Scientist: The target is an archaeal ribosomal protein eL8/eL30/eS12/Gadd45 domain-containing protein: MAEQVSVAELKKVLKGDKVVIGTQRTLKELKRGAVERVFVTANCPASVEADIDHYSRLSGAEKVKLSLPNEELGVICKKPFSISVVSLLKA

The starting nanobody, numbered sequentially, is: QVQLVESGGGSVQAGGSLRLSCAASGSLSSLSIVGWFRQAPGKEREGVAALVLRYGLTYYADSVKGRFTVSLDNAKNTVYLQMNSLKPEDTALYYCAAIPRGSYYNDGLSAYVYWGQGTQVTVSA

Predicted structure:
């Protein structure tokens, strides 16, 4: 089975203007029902991923598990730190 | 448990070069990311460059891309910041900082647990 999201596809998604970076902001938007899709890294902490799973289920947001680590997602997002969670808001 | 010590700061004329060093007292293998930050008077501290130690990935702020290069010397337990084509705007106190491996302080600058004391870089016109 092919990977769900390539790095190139992820970079394209992340260039949009409806992207929220980080766990706290993503959880806030999930609780508001504003999230279309949430991406978590391969090494996302279990407690964080459990919260993401819970609120995604409640709001109907799609959760995507990336094959890359949070260190790499940080670089992709052009940040000097690791990033475990990003989300795409509804239009 | 890890101490970071910066060195190599100083005064230089615009167009010049400096190499900063970040020596770790512990093993670099206990670290995930080593980052360089700077703070100019009256400004907020900003990330300048970072090196993901396991994968060799690098980050550079737009303002320094093409001029600054981060590198690793495992044998000396040291990360370097080579700063070329320096500008007066690069004048700042430069800090080395690190994220521990296995850190669960995800997302944001709070994951940087270890910080050096800083080394001053002054670039004159």
């Amino acid at each position: 089975m092919a990977e769900q999201v390539s790095v190139a596809e992820l970079k394209k998604v992340l260039k949009g203007d409806k992207v929220v970076i980080g766990t706290q902001r993503t959880l806030k938007e999930l609780k508001r029902g504003a999230v279309e899709r949430v991406f978590v890294t391969a090494n996302c902490p279990a407690s964080v991923e459990a919260d993401i799973d819970h609120y995604s289920r409640l709001s109907g947001a799609e959760k995507v598990k990336l094959s890359l680590p949070n260190e790499e997602l940080g670089v992709i997002c052009k940040k000097p730190f690791s990033i475990s969670v990003v989300s795409l808001l509804k239009a | 448990q890890v101490q970071l010590v910066e060195s190599g700061g100083g005064s230089v004329q615009a167009g010049g070069s400096l190499r900063l060093s970040c020596a770790a007292s512990g093993s670099l293998s206990s670290l995930s990311i080593v980052g360089w930050f700077r703070q100019a008077p009256g400004k907020e501290r900003e990330g300048v460059a970072a090196l993901v130690l396991r994968y060799g990935l690098t980050y550079y702020a737009d303002s320094v891309k093409g001029r600054f290069t981060v590198s690793l010397d495992n044998a000396k337990n040291t990360v370097y910041l080579q700063m070329n084509s320096l500008k007066p705007e690069d004048t700042a106190l430069y800090y080395c900082a690190a994220i521990p491996r296995g850190s669960y302080y995800n997302d944001g600058l709070s994951a940087y647990v270890y910080w050096g004391q800083g080394t001053q870089v002054t670039v004159s016109a």

Colleague: All structures and binding changes here are computed, and none is confirmed by measurement.

Scientist: Characterise the binding outcome of L57Y/T58L/Y59F.

Colleague: Predicted binding is about unchanged, so the starting design stays. In the binder's CDR2, Tyr57 keeps leucine's contact with target Val75 but loses Glu72, while position 58 stops grazing Val75. Phe59 still rests on target Pro80, without tyrosine's reach to Lys78 and Lys79.

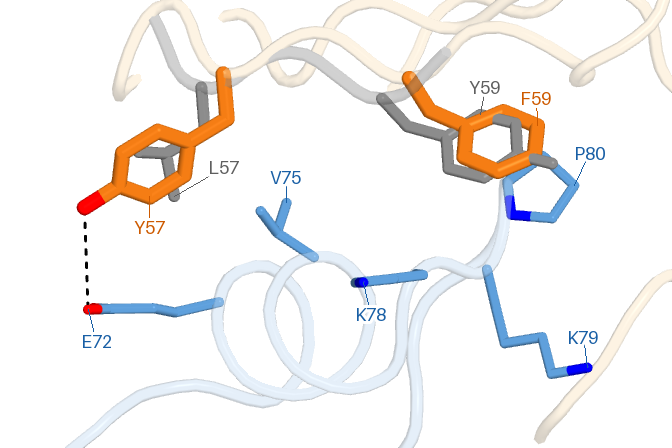
L57Y and Y59F near target Glu72, Val75 and Pro80, with old side chains gray, new ones orange and target residues blue. Each close-up shows one of several predicted models, with close polar atoms joined by dashes; the description keeps to bonds found in a majority of the models.

Scientist: What's the verdict on D107F/G108L/Y112V, in CDR3?

Colleague: Unfavorable: much weaker predicted binding, with no reliable placement on the target. Binder Asp107 originally hydrogen-bonds to target Thr23 and Ser84, and Tyr112 to the backbone of target Pro80. Neither replacement side chain can do that, and leucine adds bulk at Gly108.

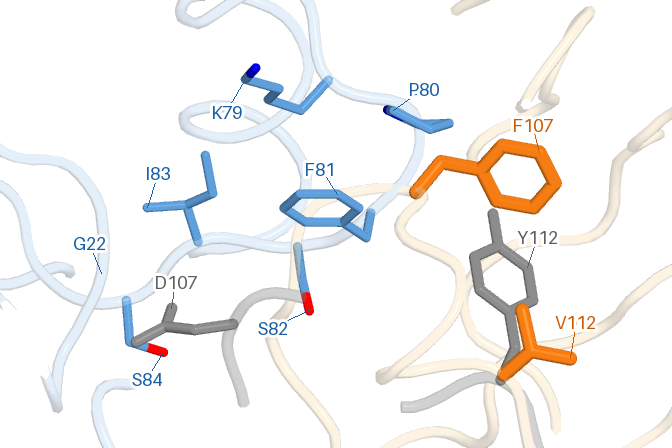
D107F and Y112V, overlaid on the earlier pose, near target Pro80, Phe81 and Ser84.

Scientist: Would L57K/I99W/G108Y mature affinity?

Colleague: No, it is predicted to erode affinity. Binder Ile99 in CDR3 lies against target Phe81, which Gly108 also brushes, so two large rings may crowd that spot. Lys57 also replaces the leucine touching target Val75. The mutant's pose is too uncertain to test either idea.

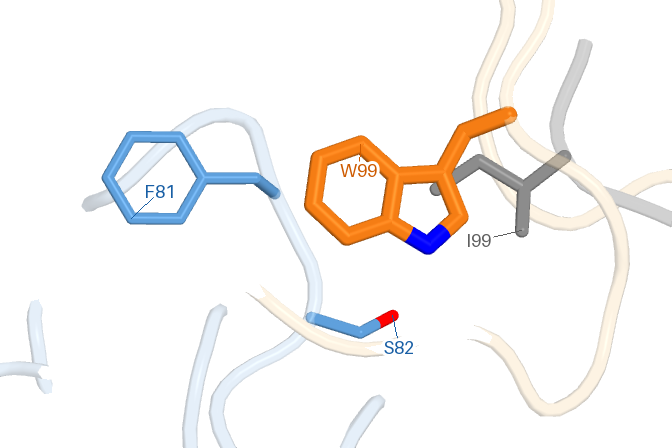
I99W beside target Phe81 and Ser82.

Scientist: True or false: Y59F/N106G/Y112F would outperform the best design so far.

Colleague: False, it is expected to underperform badly, with no dependable pose. Binder Asn106 has no steady contact to lose, and Y59F appears in an earlier tie. Suspicion falls on losing the Tyr112 hydroxyl beside target Pro80, though glycine could also loosen CDR3.

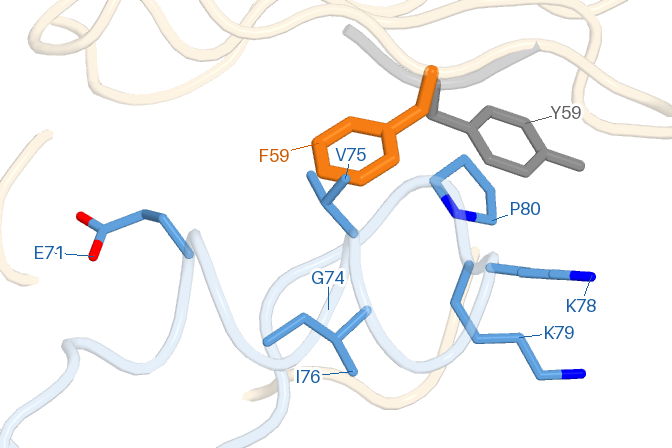
Y59F, overlaid on the earlier pose, near target Lys78, Lys79 and Pro80.

Scientist: How does binding fare with S32N/Y59F/I99V?

Colleague: Predicted binding is impaired, and the docking is uncertain. Binder Ser32 in CDR1 hydrogen-bonds to target Glu71, and the longer asparagine may not fit that geometry. Valine offers target Phe81 less surface than Ile99, and Phe59 lacks its hydroxyl. Their effects can't be separated.

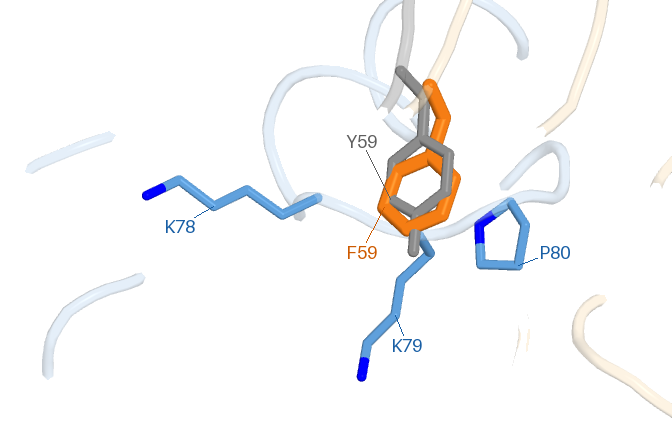
Y59F beside target Lys78, Lys79 and Pro80.

Scientist: What's the binding verdict on V52L/G108P?

Colleague: Unfavorable: far weaker in the prediction, with no settled pose. Binder Val52 in CDR2 sits against target Glu71, where leucine may be too long. Proline at 108 could force CDR3 out of a shape that glycine allows.

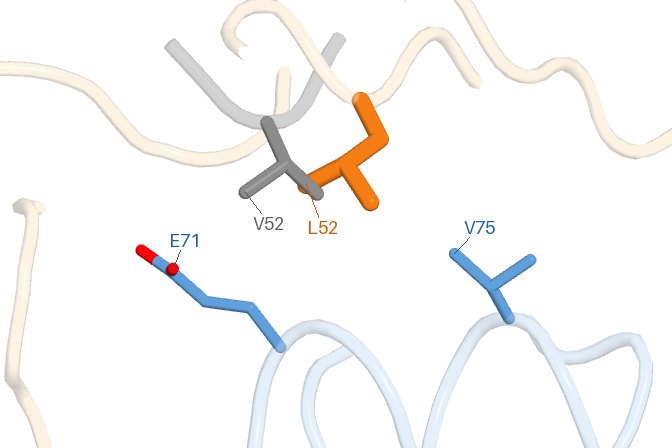
V52L near target Glu71 and Val75.

Scientist: Would Y55L/D107T count as affinity maturation?

Colleague: No, predicted affinity falls sharply, and no clear pose emerges. The binder gives up the CDR2 ring lying on target Pro69. Threonine can hydrogen-bond, but lacks the charged carboxylate of Asp107, which suits the backbone NH groups of target Thr23 and Ser84.

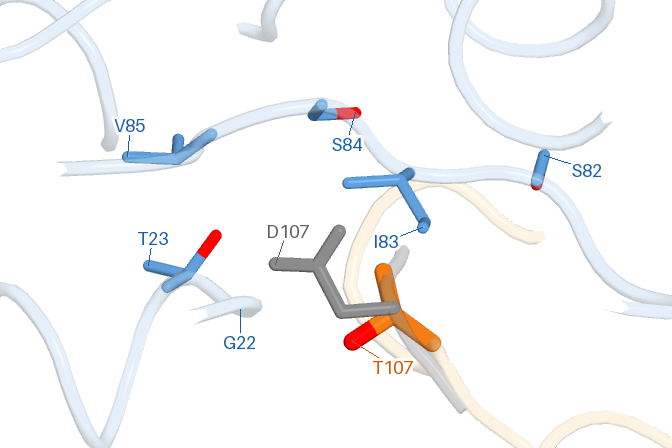
D107T near target Thr23, Ile83 and Ser84.

Scientist: True or false: I33L/V52Y/L109G would beat the best design so far.

Colleague: False, it is predicted to underperform, and its placement is doubtful. Binder Ile33 in CDR1 touches target Glu71, Phe81 and Ser82, and leucine branches differently. Tyr52 adds bulk near Glu71, while Gly109 removes a hydrophobic partner for Phe81. Any of these could contribute.

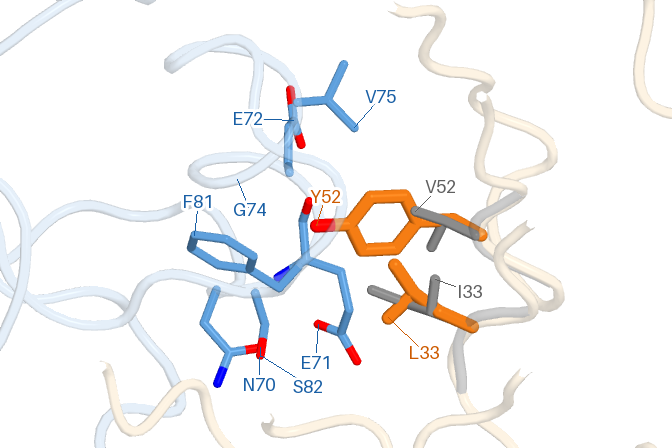
V52Y and I33L, overlaid on the earlier pose, near target Glu71, Phe81 and Ser82.

Scientist: Characterise the outcome of S32Y/Y59K.

Colleague: Severely impaired predicted binding, without a trustworthy pose. Tyrosine is probably too large to copy binder Ser32's bond to target Glu71. Lys59 replaces a ring with a positive charge beside target Lys78 and Lys79, which may repel it.

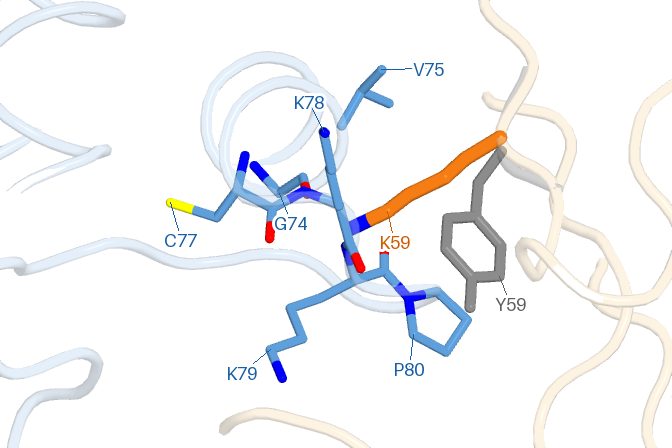
Y59K, overlaid on the earlier pose, near target Lys78, Lys79 and Pro80.

Scientist: And the verdict on I33P/T58V/D107G?

Colleague: Unfavorable: computed binding is much weaker and the pose unresolved. Proline may distort CDR1, while binder Thr58 only skims target Val75. Glycine removes the carboxylate by target Thr23 and Ser84. Every mutant replacing Asp107 so far fares very poorly, suggesting an anchor, although each carries other swaps.

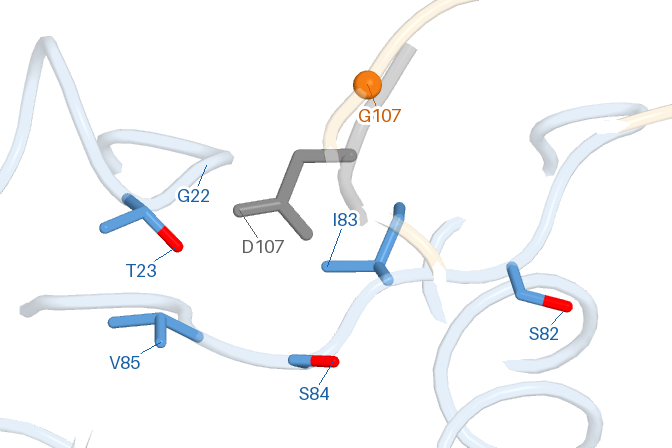
D107G near target Thr23, Ile83 and Ser84.

Scientist: Is L109R/Y112F an affinity-maturing change?

Colleague: No, it is expected to erode affinity heavily, leaving no convincing pose. Arginine puts a charge where binder Leu109 meets the hydrophobic ring of target Phe81. Phe112 keeps a ring but cannot hydrogen-bond to target Pro80.

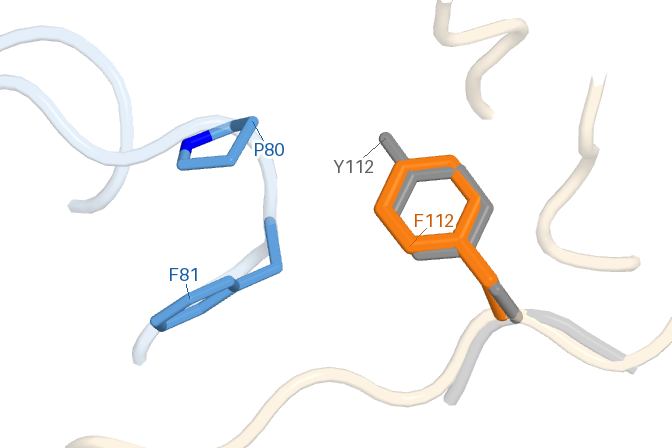
Y112F, overlaid on the earlier pose, beside target Pro80 and Phe81.

Scientist: True or false: L109W/Y112W would outperform the best design so far.

Colleague: False, it falls far behind in the prediction, and its docking is unreliable. Binder Leu109 and Tyr112 both touch target Phe81. Two tryptophans may overfill that space, and an indole places its hydrogen-bond donor differently from tyrosine.

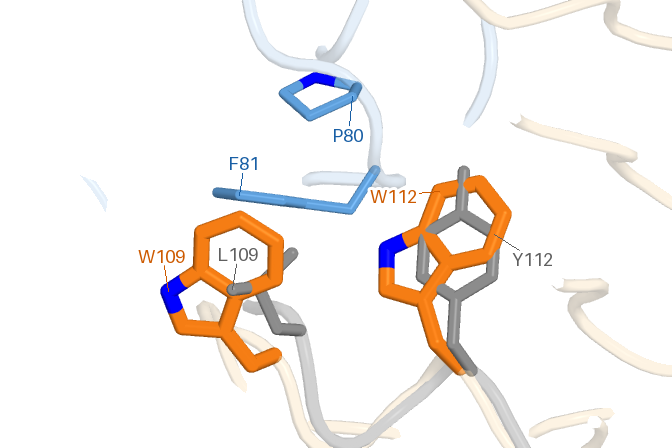
Y112W and L109W, overlaid on the earlier pose, beside target Pro80 and Phe81.

Scientist: Characterise the binding outcome of Y104V/Y105R.

Colleague: Predicted binding improves, making this the best design so far. In CDR3, Val104 touches target Pro45 as tyrosine does, so a small hydrophobic group seems sufficient. Position 105 has no steady contact before or after, and binder Tyr112 loses its packing on target Phe81. These contacts don't explain the gain.

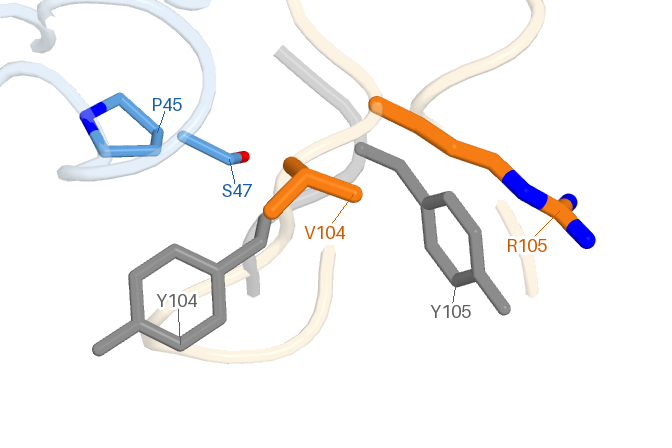
Y104V and Y105R near target Pro45 and Ser47.

Scientist: What's the verdict on adding V52G/L57F/I99E?

Colleague: Favorable: stronger predicted binding, so these swaps carry forward too. Binder Glu99 trades isoleucine's packing on target Phe81 for hydrogen bonds to the side chain and backbone of target Ser82. Phe57 covers target Glu71 and Glu72, where leucine covers Glu72 and Val75.

Gly52 hardly touches Glu71, but may make room for CDR2 to settle, since the backbones of binder Arg54 and Tyr55 now hydrogen-bond to that glutamate. Framework Phe37 also reaches target Pro80. The binder loses Ser32's bond to Glu71, Ile33's contact with Phe81 and Asp107's backbone bond to Ser82. No single swap can take the credit.

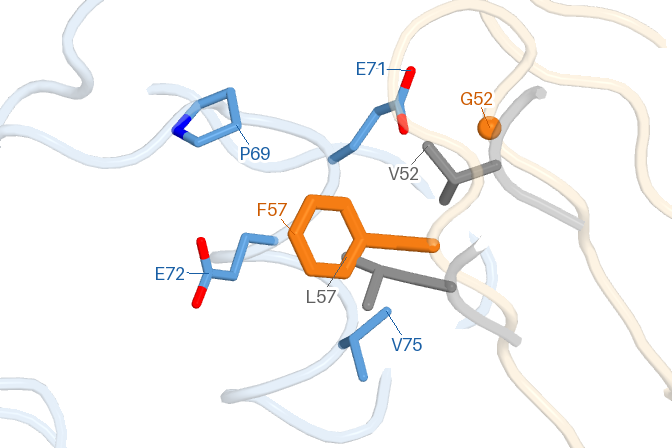
L57F and V52G near target Glu71, Glu72 and Val75.

Scientist: Would F57R/Y112F mature affinity from there?

Colleague: No, predicted affinity drops, so both swaps are left behind. Binder Arg57 forms a salt bridge with target Glu72 and a backbone bond to Glu71, while Ile33 regains target Phe81 and Asn106 bonds to target Ser84. But Arg54 loses its bond to Glu71, and Phe112 packs on Pro80 and Phe81 without tyrosine's hydrogen bond. Those losses may outweigh the gains.

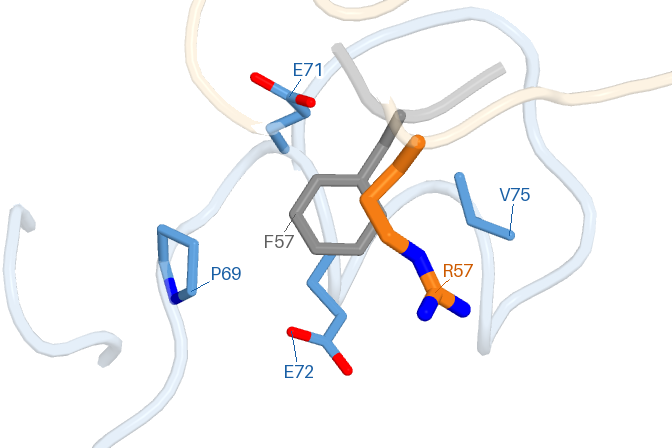
F57R near target Glu71 and Glu72.

Scientist: True or false: R105D/N106D/S110T would outperform the best design so far.

Colleague: True, it is predicted to outperform it, and all three swaps stay. Binder Asn106 has no steady contact, whereas Asp106 nestles against target Gly22, Thr23 and Ile83. It hydrogen-bonds to the Thr23 side chain and the backbones of Thr23, Ser84 and Val85, much the role Asp107 has at the start.

By this stage, binder Arg105 has a salt bridge with target Asp51 and a backbone bond to target Gln24. Asp105 gives these up and merely brushes Ser82. Position 110 makes no steady contact either way. Asp106 is the likeliest source of the gain, though it isn't isolated.

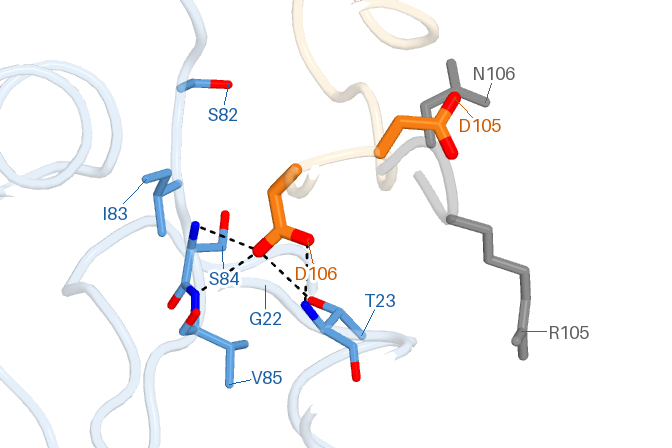
N106D and R105D, with the old binder overlaid on the new pose, near target Thr23, Ser84 and Val85.

Scientist: Which design is best overall?

Colleague: This last one, which carries V52G/L57F/I99E/Y104V/Y105D/N106D/S110T. It is predicted to bind far better than the start, with moderate confidence in its interface: QVQLVESGGGSVQAGGSLRLSCAASGSLSSLSIVGWFRQAPGKEREGVAALGLRYGFTYYADSVKGRFTVSLDNAKNTVYLQMNSLKPEDTALYYCAAEPRGSVDDDGLTAYVYWGQGTQVTVSA

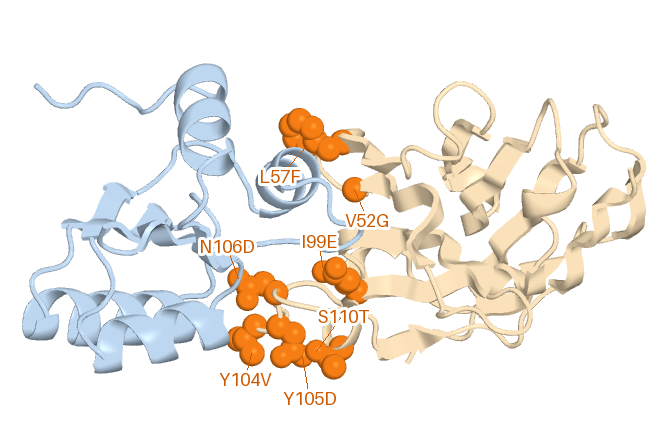
The final complex, with the target pale blue, the binder pale orange and side chains that differ from the start as orange spheres.

Scientist: So what does this target want from a binder?

Colleague: The predictions favor CDR3 carboxylates facing the target's backbone: an aspartate, here Asp106, by Thr23, Ser84 and Val85, and Glu99 by Ser82. They favor binder aromatics around target Pro80, namely Phe37, Tyr59 and Tyr112, the last with its hydroxyl intact. Target Glu71 suits backbone hydrogen bonds from CDR2, with Gly52 leaving room and Ile33, Tyr55 and Phe57 packing alongside. Binder Val104 suffices for target Pro45 and Val48.

With the caution that swaps always come in groups, the predictions disfavor leaving the Thr23 site without an aspartate, crowding target Phe81, enlarging binder position 52, putting proline at 33 or 108, and placing lysine beside target Lys78 and Lys79.